User: The target is a putative inactive receptor kinase from Triticinae, possibly just one domain of it. Where does this minibinder sit?

Target sequence: MADDTKSLILFLLLSSSSLCFGSESDILCLRSLQQSVIDPNSVLKSSWIFEYPREGYICPFIGVECWHPNENRVLSVHLHNLGLQGTFPQGLQHCSSMTHLDLSNNNFSGPIPDISWLNPYLTYLDLSYNNFSGEIPESIVNLEYLNVLNLQHN

Starting binder: MKERKKVPKEFLNAFLKIARDNPDVSLQIDRSNDPPEATIFIESSGKEYKIVQDENGEVVIEE

Predicted structure:
């Protein structure tokens, strides 16, 4: 019986450490996205500058909208028509509060991955006008708050 | 009189059925109505499908 208390304490410690990523998680989201995409026009390279971190410093980044302008908490990532290339940017898994994702009219390719790790509160997903391939992942059904899904012209 | 079903999964399942054969596709869900409605648009053909709940609460695809 005493061992259940130690197991509970360990579980709470592990849960704590895995859940403690508010604004740092969103910074990791954007940094990982920038590192994973091919940015031939240097649009992200010139705008997404991480050298002087402070609260809200990511919110003026091109294509980024925050819930509040003084917090590093991403509401939207809107990277429409920027000439970006590569595969689906998996760093987006770290944007835990994001509700709008627009990667439309770029040169992304490869499969749309299993997206069960995306924020389940996502309401808008636009992947249209790219070169994505493969089947639409069944994990799409987990986006219970989705209002718009655009997949045309892939 | 009965409570609304959780609509997005059933509508998303109906979307996946259509999209499997029609990948040039978009989905819009209108939650302002009760029951909610969805529209599936196939851009290459211009075809449009409506996803609605019938009087029995079943999710139905209309062309």
């Amino acid at each position: 019986m005493a061992d259940d208390t130690k197991s509970l304490i360990l579980f709470l410690l592990l849960s704590s450490s895995s859940l403690c990523f508010g604004s740092e998680s969103d910074i990791l989201c954007l940094r990982s996205l920038q590192q994973s995409v091919i940015d031939p026009n240097s649009v992200l390279k010139s705008s997404w500058i991480f050298e002087y971190p402070r609260e809200g410093y990511i919110c003026p980044f091109i294509g980024v909208e925050c819930w509040h302008p003084n917090e590093n908490r991403v509401l939207s990532v809107h990277l429409h028509n920027l000439g970006l290339q590569g595969t689906f940017p998996q760093g987006l898994q770290h944007c835990s509060s994001m509700t709008h994702l627009d990667l439309s009219n770029n040169n992304f390719s490869g499969p749309i991955p299993d997206i069960s790790w995306l924020n389940p509160y996502l309401t808008y997903l636009d992947l249209s006008y790219n070169n994505f391939s493969g089947e639409i992942p069944e994990s799409i059904v987990n986006l219970e708050y989705l209002n718009v899904l655009n997949l045309q012209h892939n | 009189m009965k409570e609304r079903k959780k609509v997005p999964k059933e509508f998303l399942n109906a979307f996946l059925k259509i999209a499997r054969d029609n990948p040039d596709v978009s989905l819009q869900i209108d939650r302002s109505n009760d029951p909610p409605e969805a529209t599936i648009f196939i851009e290459s053909s211009g075809k449009e499908y409506k996803i609605v709940q019938d009087e029995n609460g079943e999710v139905v695809i209309e062309e």

Advisor: It sits on the target's C-terminal stretch, from Ile136 to His153. The binder's first strand pairs with the backbone from Asn147 to Gln152, while its first helix covers Val141 and Leu149. Three-digit residue numbers always belong to the target, and all mutations are in the binder. The structures and binding effects are computed, and none of these binders has been made or tested.

User: What does Val7→Leu do in the N-terminal loop?

Advisor: The variant is predicted to bind more tightly and becomes the baseline. Val7 has no steady contact, whereas Leu7 packs against Glu144 and forms a backbone hydrogen bond with it. Leu16 also gains contact with Val141. The longer side chain probably helps seat the loop.

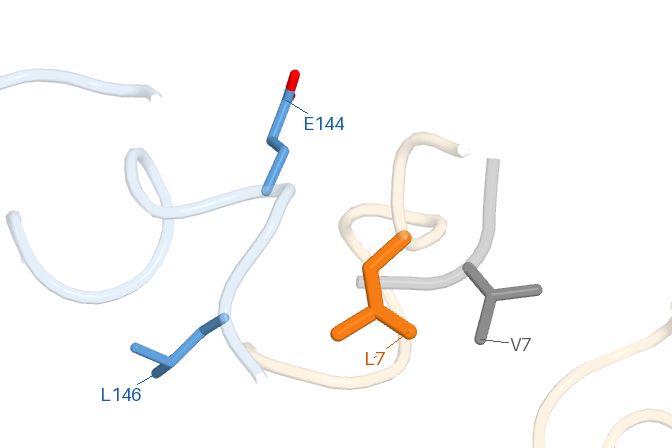
Val7→Leu near Glu144 and Leu146, with the old side chain gray, the new one orange and target residues blue. The close-ups each come from a single predicted structure, whose polar contacts are dashed; the text follows the consensus of the predictions, so the two can differ.

User: And Arg4→Gly with Lys6→Pro?

Advisor: The predicted effect is positive, so both are kept. Gly4 gives up most of arginine's contact with Tyr145. Pro6 still rests against Glu144 and Tyr145 but loses lysine's salt bridge to Glu144. The contacts don't explain the gain, though proline may stiffen the loop in a useful shape.

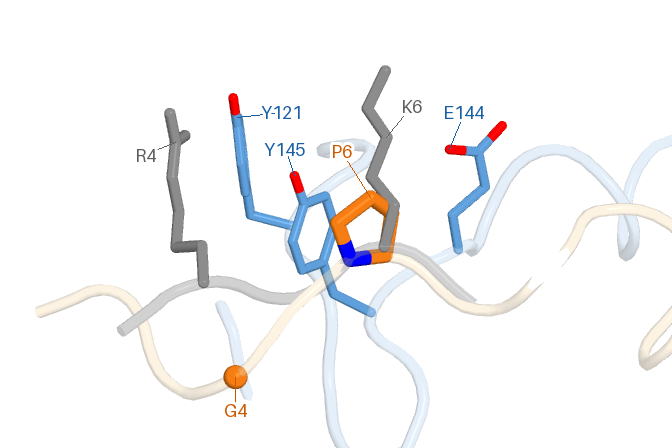
Lys6→Pro and Arg4→Gly near Tyr121, Glu144 and Tyr145.

User: What about Leu27→Phe in the first strand?

Advisor: It underperforms in silico. Phe27 keeps leucine's backbone pairing and packing with Leu149, but Arg31 loses its hydrogen bond to the Glu144 backbone. The bulkier ring may shift the fit nearby.

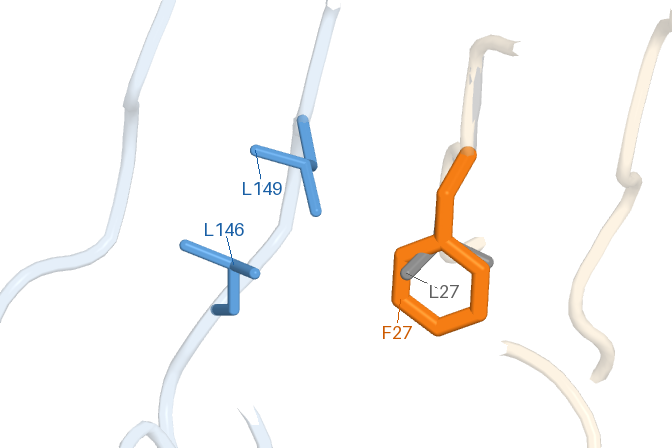
Leu27→Phe beside Leu146 and Leu149.

User: How do Lys2→Arg, Arg20→Lys, Ser26→Met and Glu43→Arg fare together?

Advisor: This variant is more likely to bind, by the model, and is the new baseline. On the helix, Lys20 forms a salt bridge with Glu138, which arginine only grazes. Met26 extends serine's contact with Asn150 to Gln152. Arg43 keeps glutamate's contacts with Gln152 and His153, and position 2 stays out of steady contact. Phe41 gains a backbone hydrogen bond to Gln152, while Asp24 stops packing there. No single mutation can take the credit.

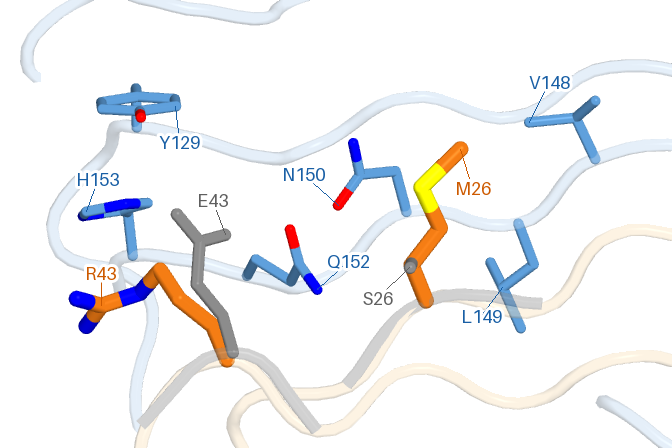
Glu43→Arg and Ser26→Met near Asn150, Gln152 and His153.

User: What happens with Lys5→Ile and Pro6→Ile?

Advisor: Binding is predicted to be much weaker. Position 5 only trades a glancing touch of Tyr145 for one of Glu144, and Ile6 lies against both, as proline does. With contacts so similar, the cause may be the loop's shape or lost positive charge.

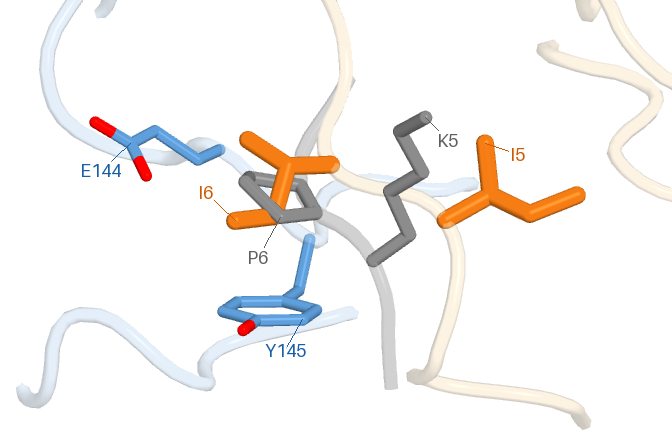
Pro6→Ile and Lys5→Ile beside Glu144 and Tyr145.

User: And Leu7→Tyr?

Advisor: The predicted effect is negative. Tyr7 hydrogen-bonds to the Leu146 backbone but gives up leucine's packing and backbone bond with Glu144. Leu27 also loses its packing on Leu149, and Arg43 its hydrogen bond to His153. The ring seems too large to sit as leucine does.

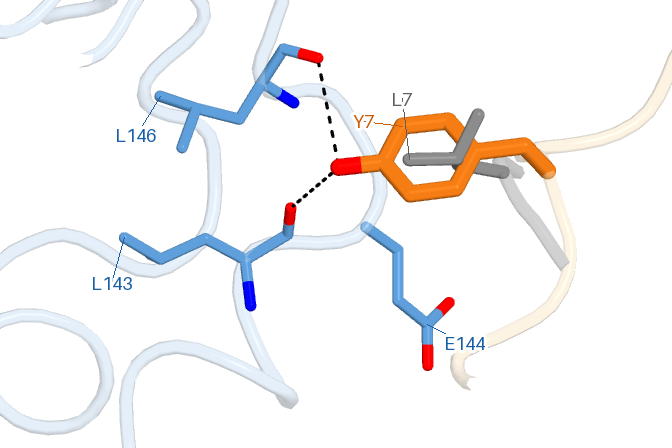
Leu7→Tyr near Leu143, Glu144 and Leu146.

User: What about Leu7→Ile, Leu12→Glu, Arg31→Tyr and Arg43→Ile?

Advisor: By the model, this variant is far less likely to bind. No reliable binding arrangement emerges, so its contacts are unknown. Glu12 puts a charge where leucine covers the nonpolar Val141, and both hydrogen-bonding arginines are gone. Any of these changes, or the branching of Ile7, could contribute.

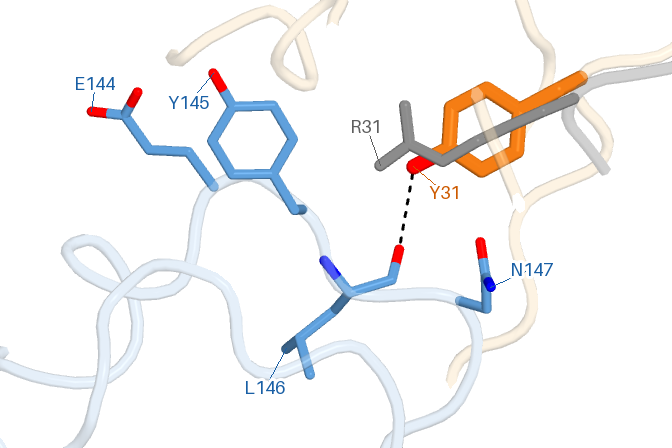
Arg31→Tyr near Glu144, Tyr145, Leu146 and Asn147.

User: And Leu12→Phe, Leu27→Met, Ile29→Thr and Arg31→Tyr?

Advisor: They underperform badly in silico. Phe12 spreads beyond Val141 to Ile140, Leu143 and Glu144, and Thr29 adds a hydrogen bond to the Leu146 backbone. However, Met27 loses the packing on Leu149, Tyr31 lacks arginine's hydrogen bond to Asn147, and Leu7 stops packing against Glu144. The added contacts apparently don't make up for the disturbed ones.

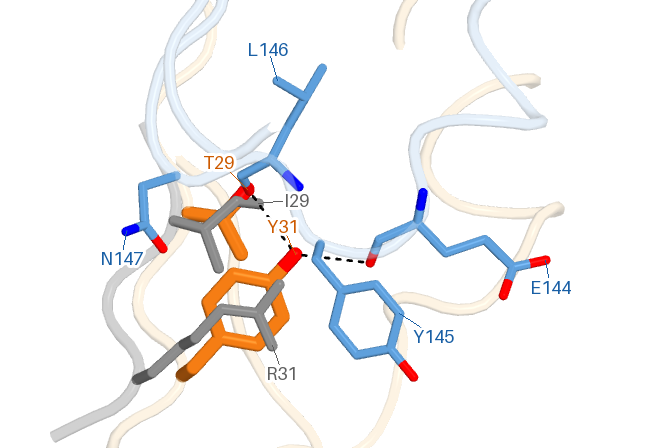
Arg31→Tyr and Ile29→Thr along Glu144, Tyr145, Leu146 and Asn147.

User: How does Ile29→Thr do with Phe41→Ile?

Advisor: The pair is predicted to bind more weakly. Thr29 again bonds to the Leu146 backbone, but here loses isoleucine's packing on Asn147. Arg31 loses its bonds to the Glu144 and Leu146 backbones, so threonine may be competing with it. Leu12 gains contact with Glu144 as Pro6 loses it. Ile41, in the second strand, keeps the backbone bond to Gln152.

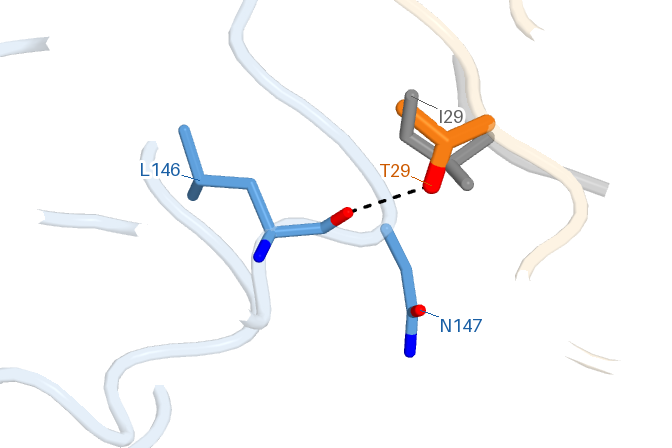
Ile29→Thr beside Leu146 and Asn147.

User: What about Lys5→Tyr, Leu12→Lys, Asn13→Ile and Leu16→Val?

Advisor: The predicted effect is strongly negative. Tyr5 stays peripheral. On the helix, Lys12 adds hydrogen bonds to the Val141 and Leu143 backbones, and Ile13 packs against Val141, but the shorter Val16 no longer reaches that residue. Phe15 gains Ile136, and Leu7 loses its packing on Glu144. Burying lysine's charge on a nonpolar patch may cost more than its bonds return.

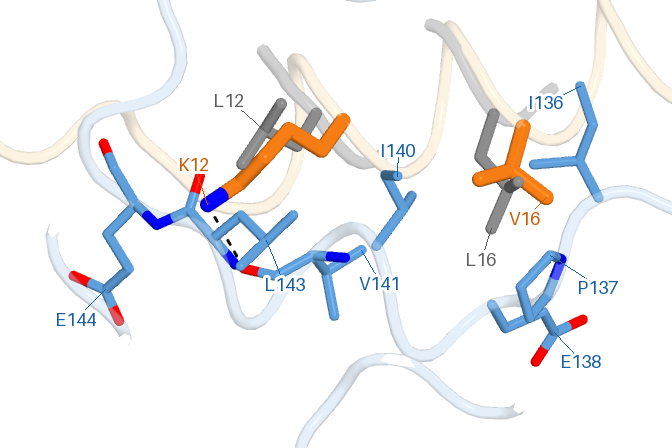
Leu12→Lys and Leu16→Val near Glu138, Val141 and Leu143.

User: And Arg31→Lys alone?

Advisor: That variant is less likely to bind, by the model. Lys31 keeps the hydrogen bond to Asn147, but trades arginine's bonds to the Glu144 and Leu146 backbones, and its packing on Tyr145, for a bond to the Tyr145 backbone. Leu27 also loses its packing on Leu149. Arginine's broad guanidinium group can probably span this loop in a way that lysine's amine cannot.

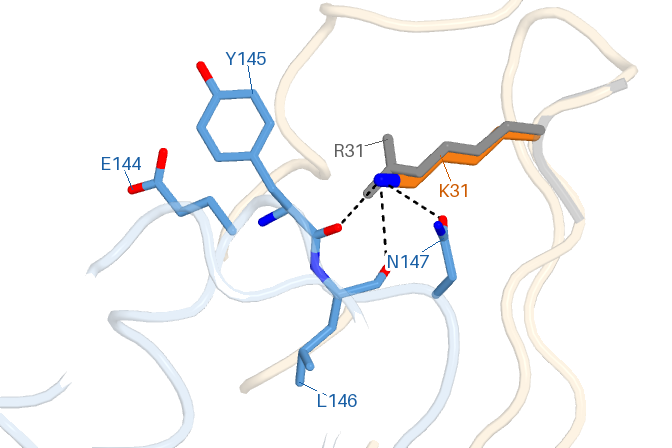
Arg31→Lys beside Glu144, Tyr145, Leu146 and Asn147.

User: What comes of Lys5→Leu, Phe15→Tyr, Ala19→Leu and Leu27→Met?

Advisor: Predicted binding is far weaker, and the model cannot place the binder with confidence. In the baseline, Phe15 and Leu27 both cover Leu149, Phe15 also meets Ile140, and Ala19 grazes Ile136. An added hydroxyl and extra bulk might crowd this nonpolar patch, but the mutations can't be separated.

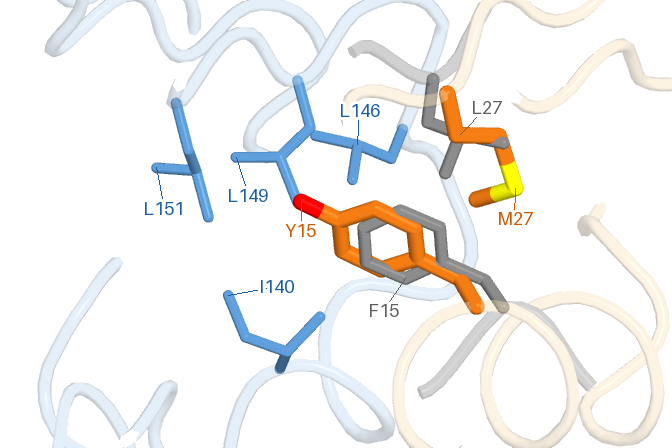
Phe15→Tyr and Leu27→Met, overlaid on the baseline's pose, near Ile140, Leu146, Leu149 and Leu151.

User: And Lys5→Arg, Pro6→Gln, Met26→Tyr and Phe41→Glu?

Advisor: This set underperforms in silico. Gln6 adds a hydrogen bond to Glu144 and Tyr26 reaches Val148, while Arg5 stays marginal and Glu41 keeps the backbone bond to Gln152. Leu12 and Pro23 gain contacts too, but Arg31 loses its bond to the Glu144 backbone. That loss, or a looser loop without proline, may outweigh the additions.

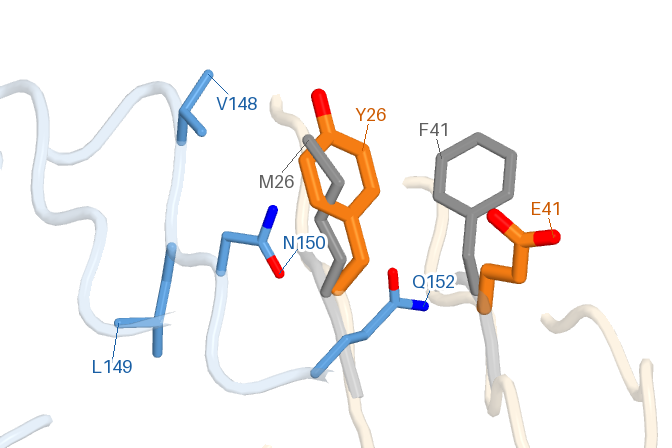
Met26→Tyr and Phe41→Glu near Val148, Asn150 and Gln152.

User: What about Gly4→Phe, Pro6→Lys, Pro23→Gly and Leu27→Met?

Advisor: The model makes binding far less likely. Phe4 packs against Tyr145, Lys6 restores the salt bridge to Glu144, and Met27 keeps leucine's contacts with Leu149. Gly23 loses a faint touch of Ile136, and Arg43 its hydrogen bond to His153. These shifts hardly explain so large a drop, but removing both prolines may loosen the loops.

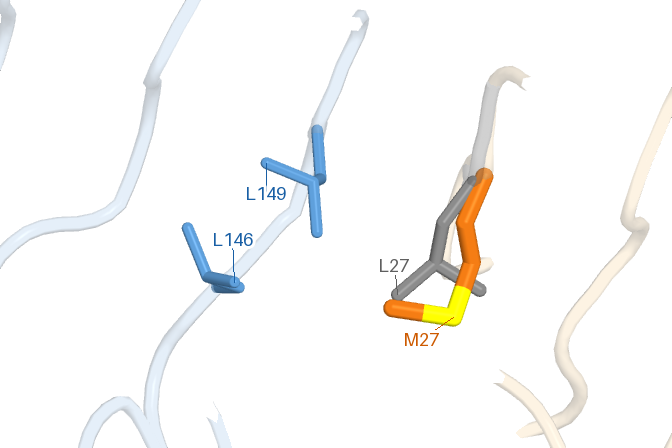
Leu27→Met beside Leu146 and Leu149.

User: How about Pro6→Val, Lys9→Ile, Met26→Asp and Gln28→His?

Advisor: The predicted effect is large and negative, with no dependable model of the complex. Ile9 cannot form lysine's salt bridge to Glu144, and the short, charged Asp26 is an unlikely substitute for methionine across Asn150 and Gln152. The parts played by losing Pro6 and the marginal Gln28 are unclear.

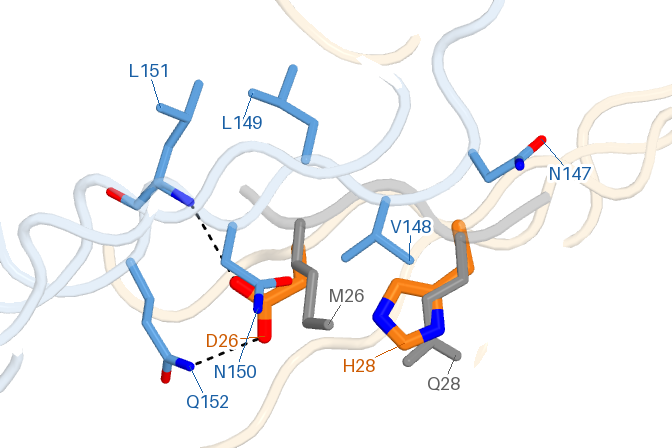
Met26→Asp and Gln28→His near Asn147, Val148, Asn150 and Gln152.

User: And Pro6→Ile, Leu12→Phe, Leu16→Val and Pro23→Ala?

Advisor: This variant is predicted to bind much more weakly, and its position on the target is uncertain. It replaces both leucines that cover Val141, one with a larger residue and one with a smaller, and removes two loop prolines. Staying hydrophobic may not be enough if the shape changes.

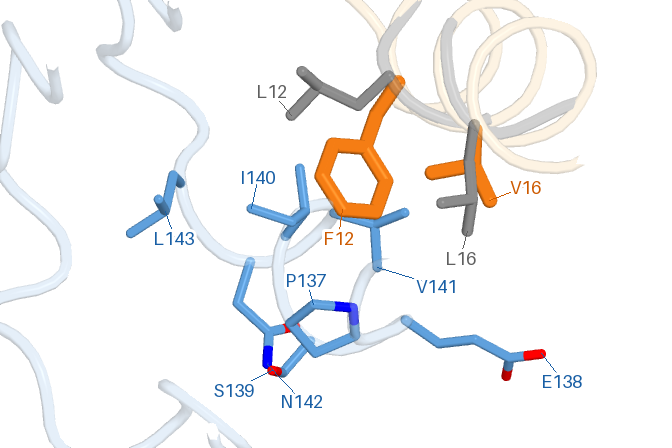
Leu12→Phe and Leu16→Val, overlaid on the baseline's pose, near Glu138, Ile140 and Val141.

User: What does Asp24→His do, just before the first strand?

Advisor: It underperforms by a wide margin in silico. Asp24 hydrogen-bonds to the His153 backbone, whereas His24 rests against Asn154 instead. Val25 also loses its packing on Leu151, and Phe41 its bond to Gln152. The small carboxylate appears to anchor this end of the interface.

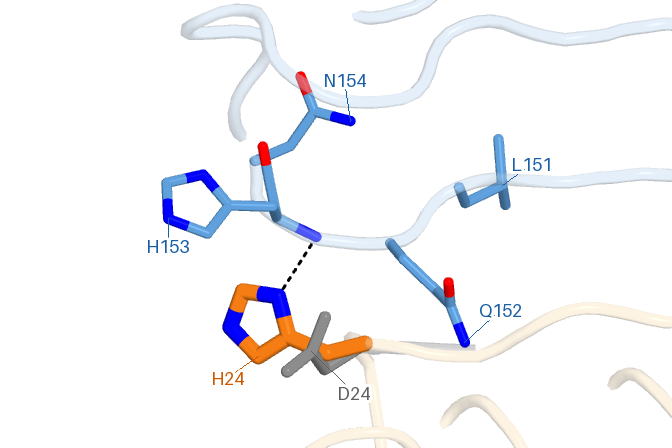
Asp24→His near Leu151, Gln152, His153 and Asn154.

User: And Phe41→Tyr?

Advisor: Predicted binding is about the same, so the baseline keeps Phe41. The bond to Gln152 uses the binder's backbone and survives the added hydroxyl. Leu27 loses its packing on Leu149, which suggests that this loss alone need not be costly.

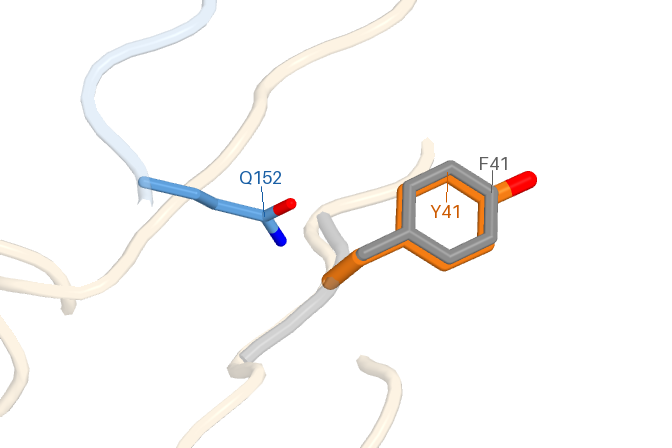
Phe41→Tyr beside Gln152.

User: Which design is best overall?

Advisor: It is the one carrying Lys2→Arg, Arg4→Gly, Lys6→Pro, Val7→Leu, Arg20→Lys, Ser26→Met and Glu43→Arg. It is predicted to bind far more tightly than the start, with a confidently modelled interface.

Final binder: MREGKPLPKEFLNAFLKIAKDNPDVMLQIDRSNDPPEATIFIRSSGKEYKIVQDENGEVVIEE

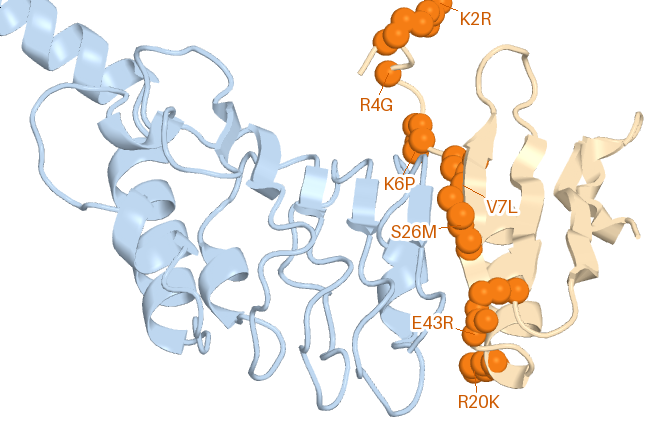
The final complex, with the target pale blue, the binder pale orange and side chains that differ from the start as orange spheres.

User: So what does this target want from a binder?

Advisor: The predictions favor a strand, through Val25, Leu27 and Ile29, that pairs with the target's backbone. Beside it, nonpolar Leu12, Phe15 and Leu16 cover Ile140, Val141 and Leu149. Single mutations support aspartate at 24 for the His153 backbone, arginine at 31 for the loop from Glu144 to Asn147, and leucine at 7 and 27. Position 41 accepts phenylalanine or tyrosine.

Pro6, Met26, Arg43 and the salt bridges from Lys9 to Glu144 and Lys20 to Glu138 are supported only by combined mutations. The predictions disfavor aromatic rings at 7 and 27 and, less certainly, a charge at 12 or the loss of the loop prolines. Extra contacts alone are a poor guide, especially when they disturb the hydrogen bonds of Asp24 or Arg31.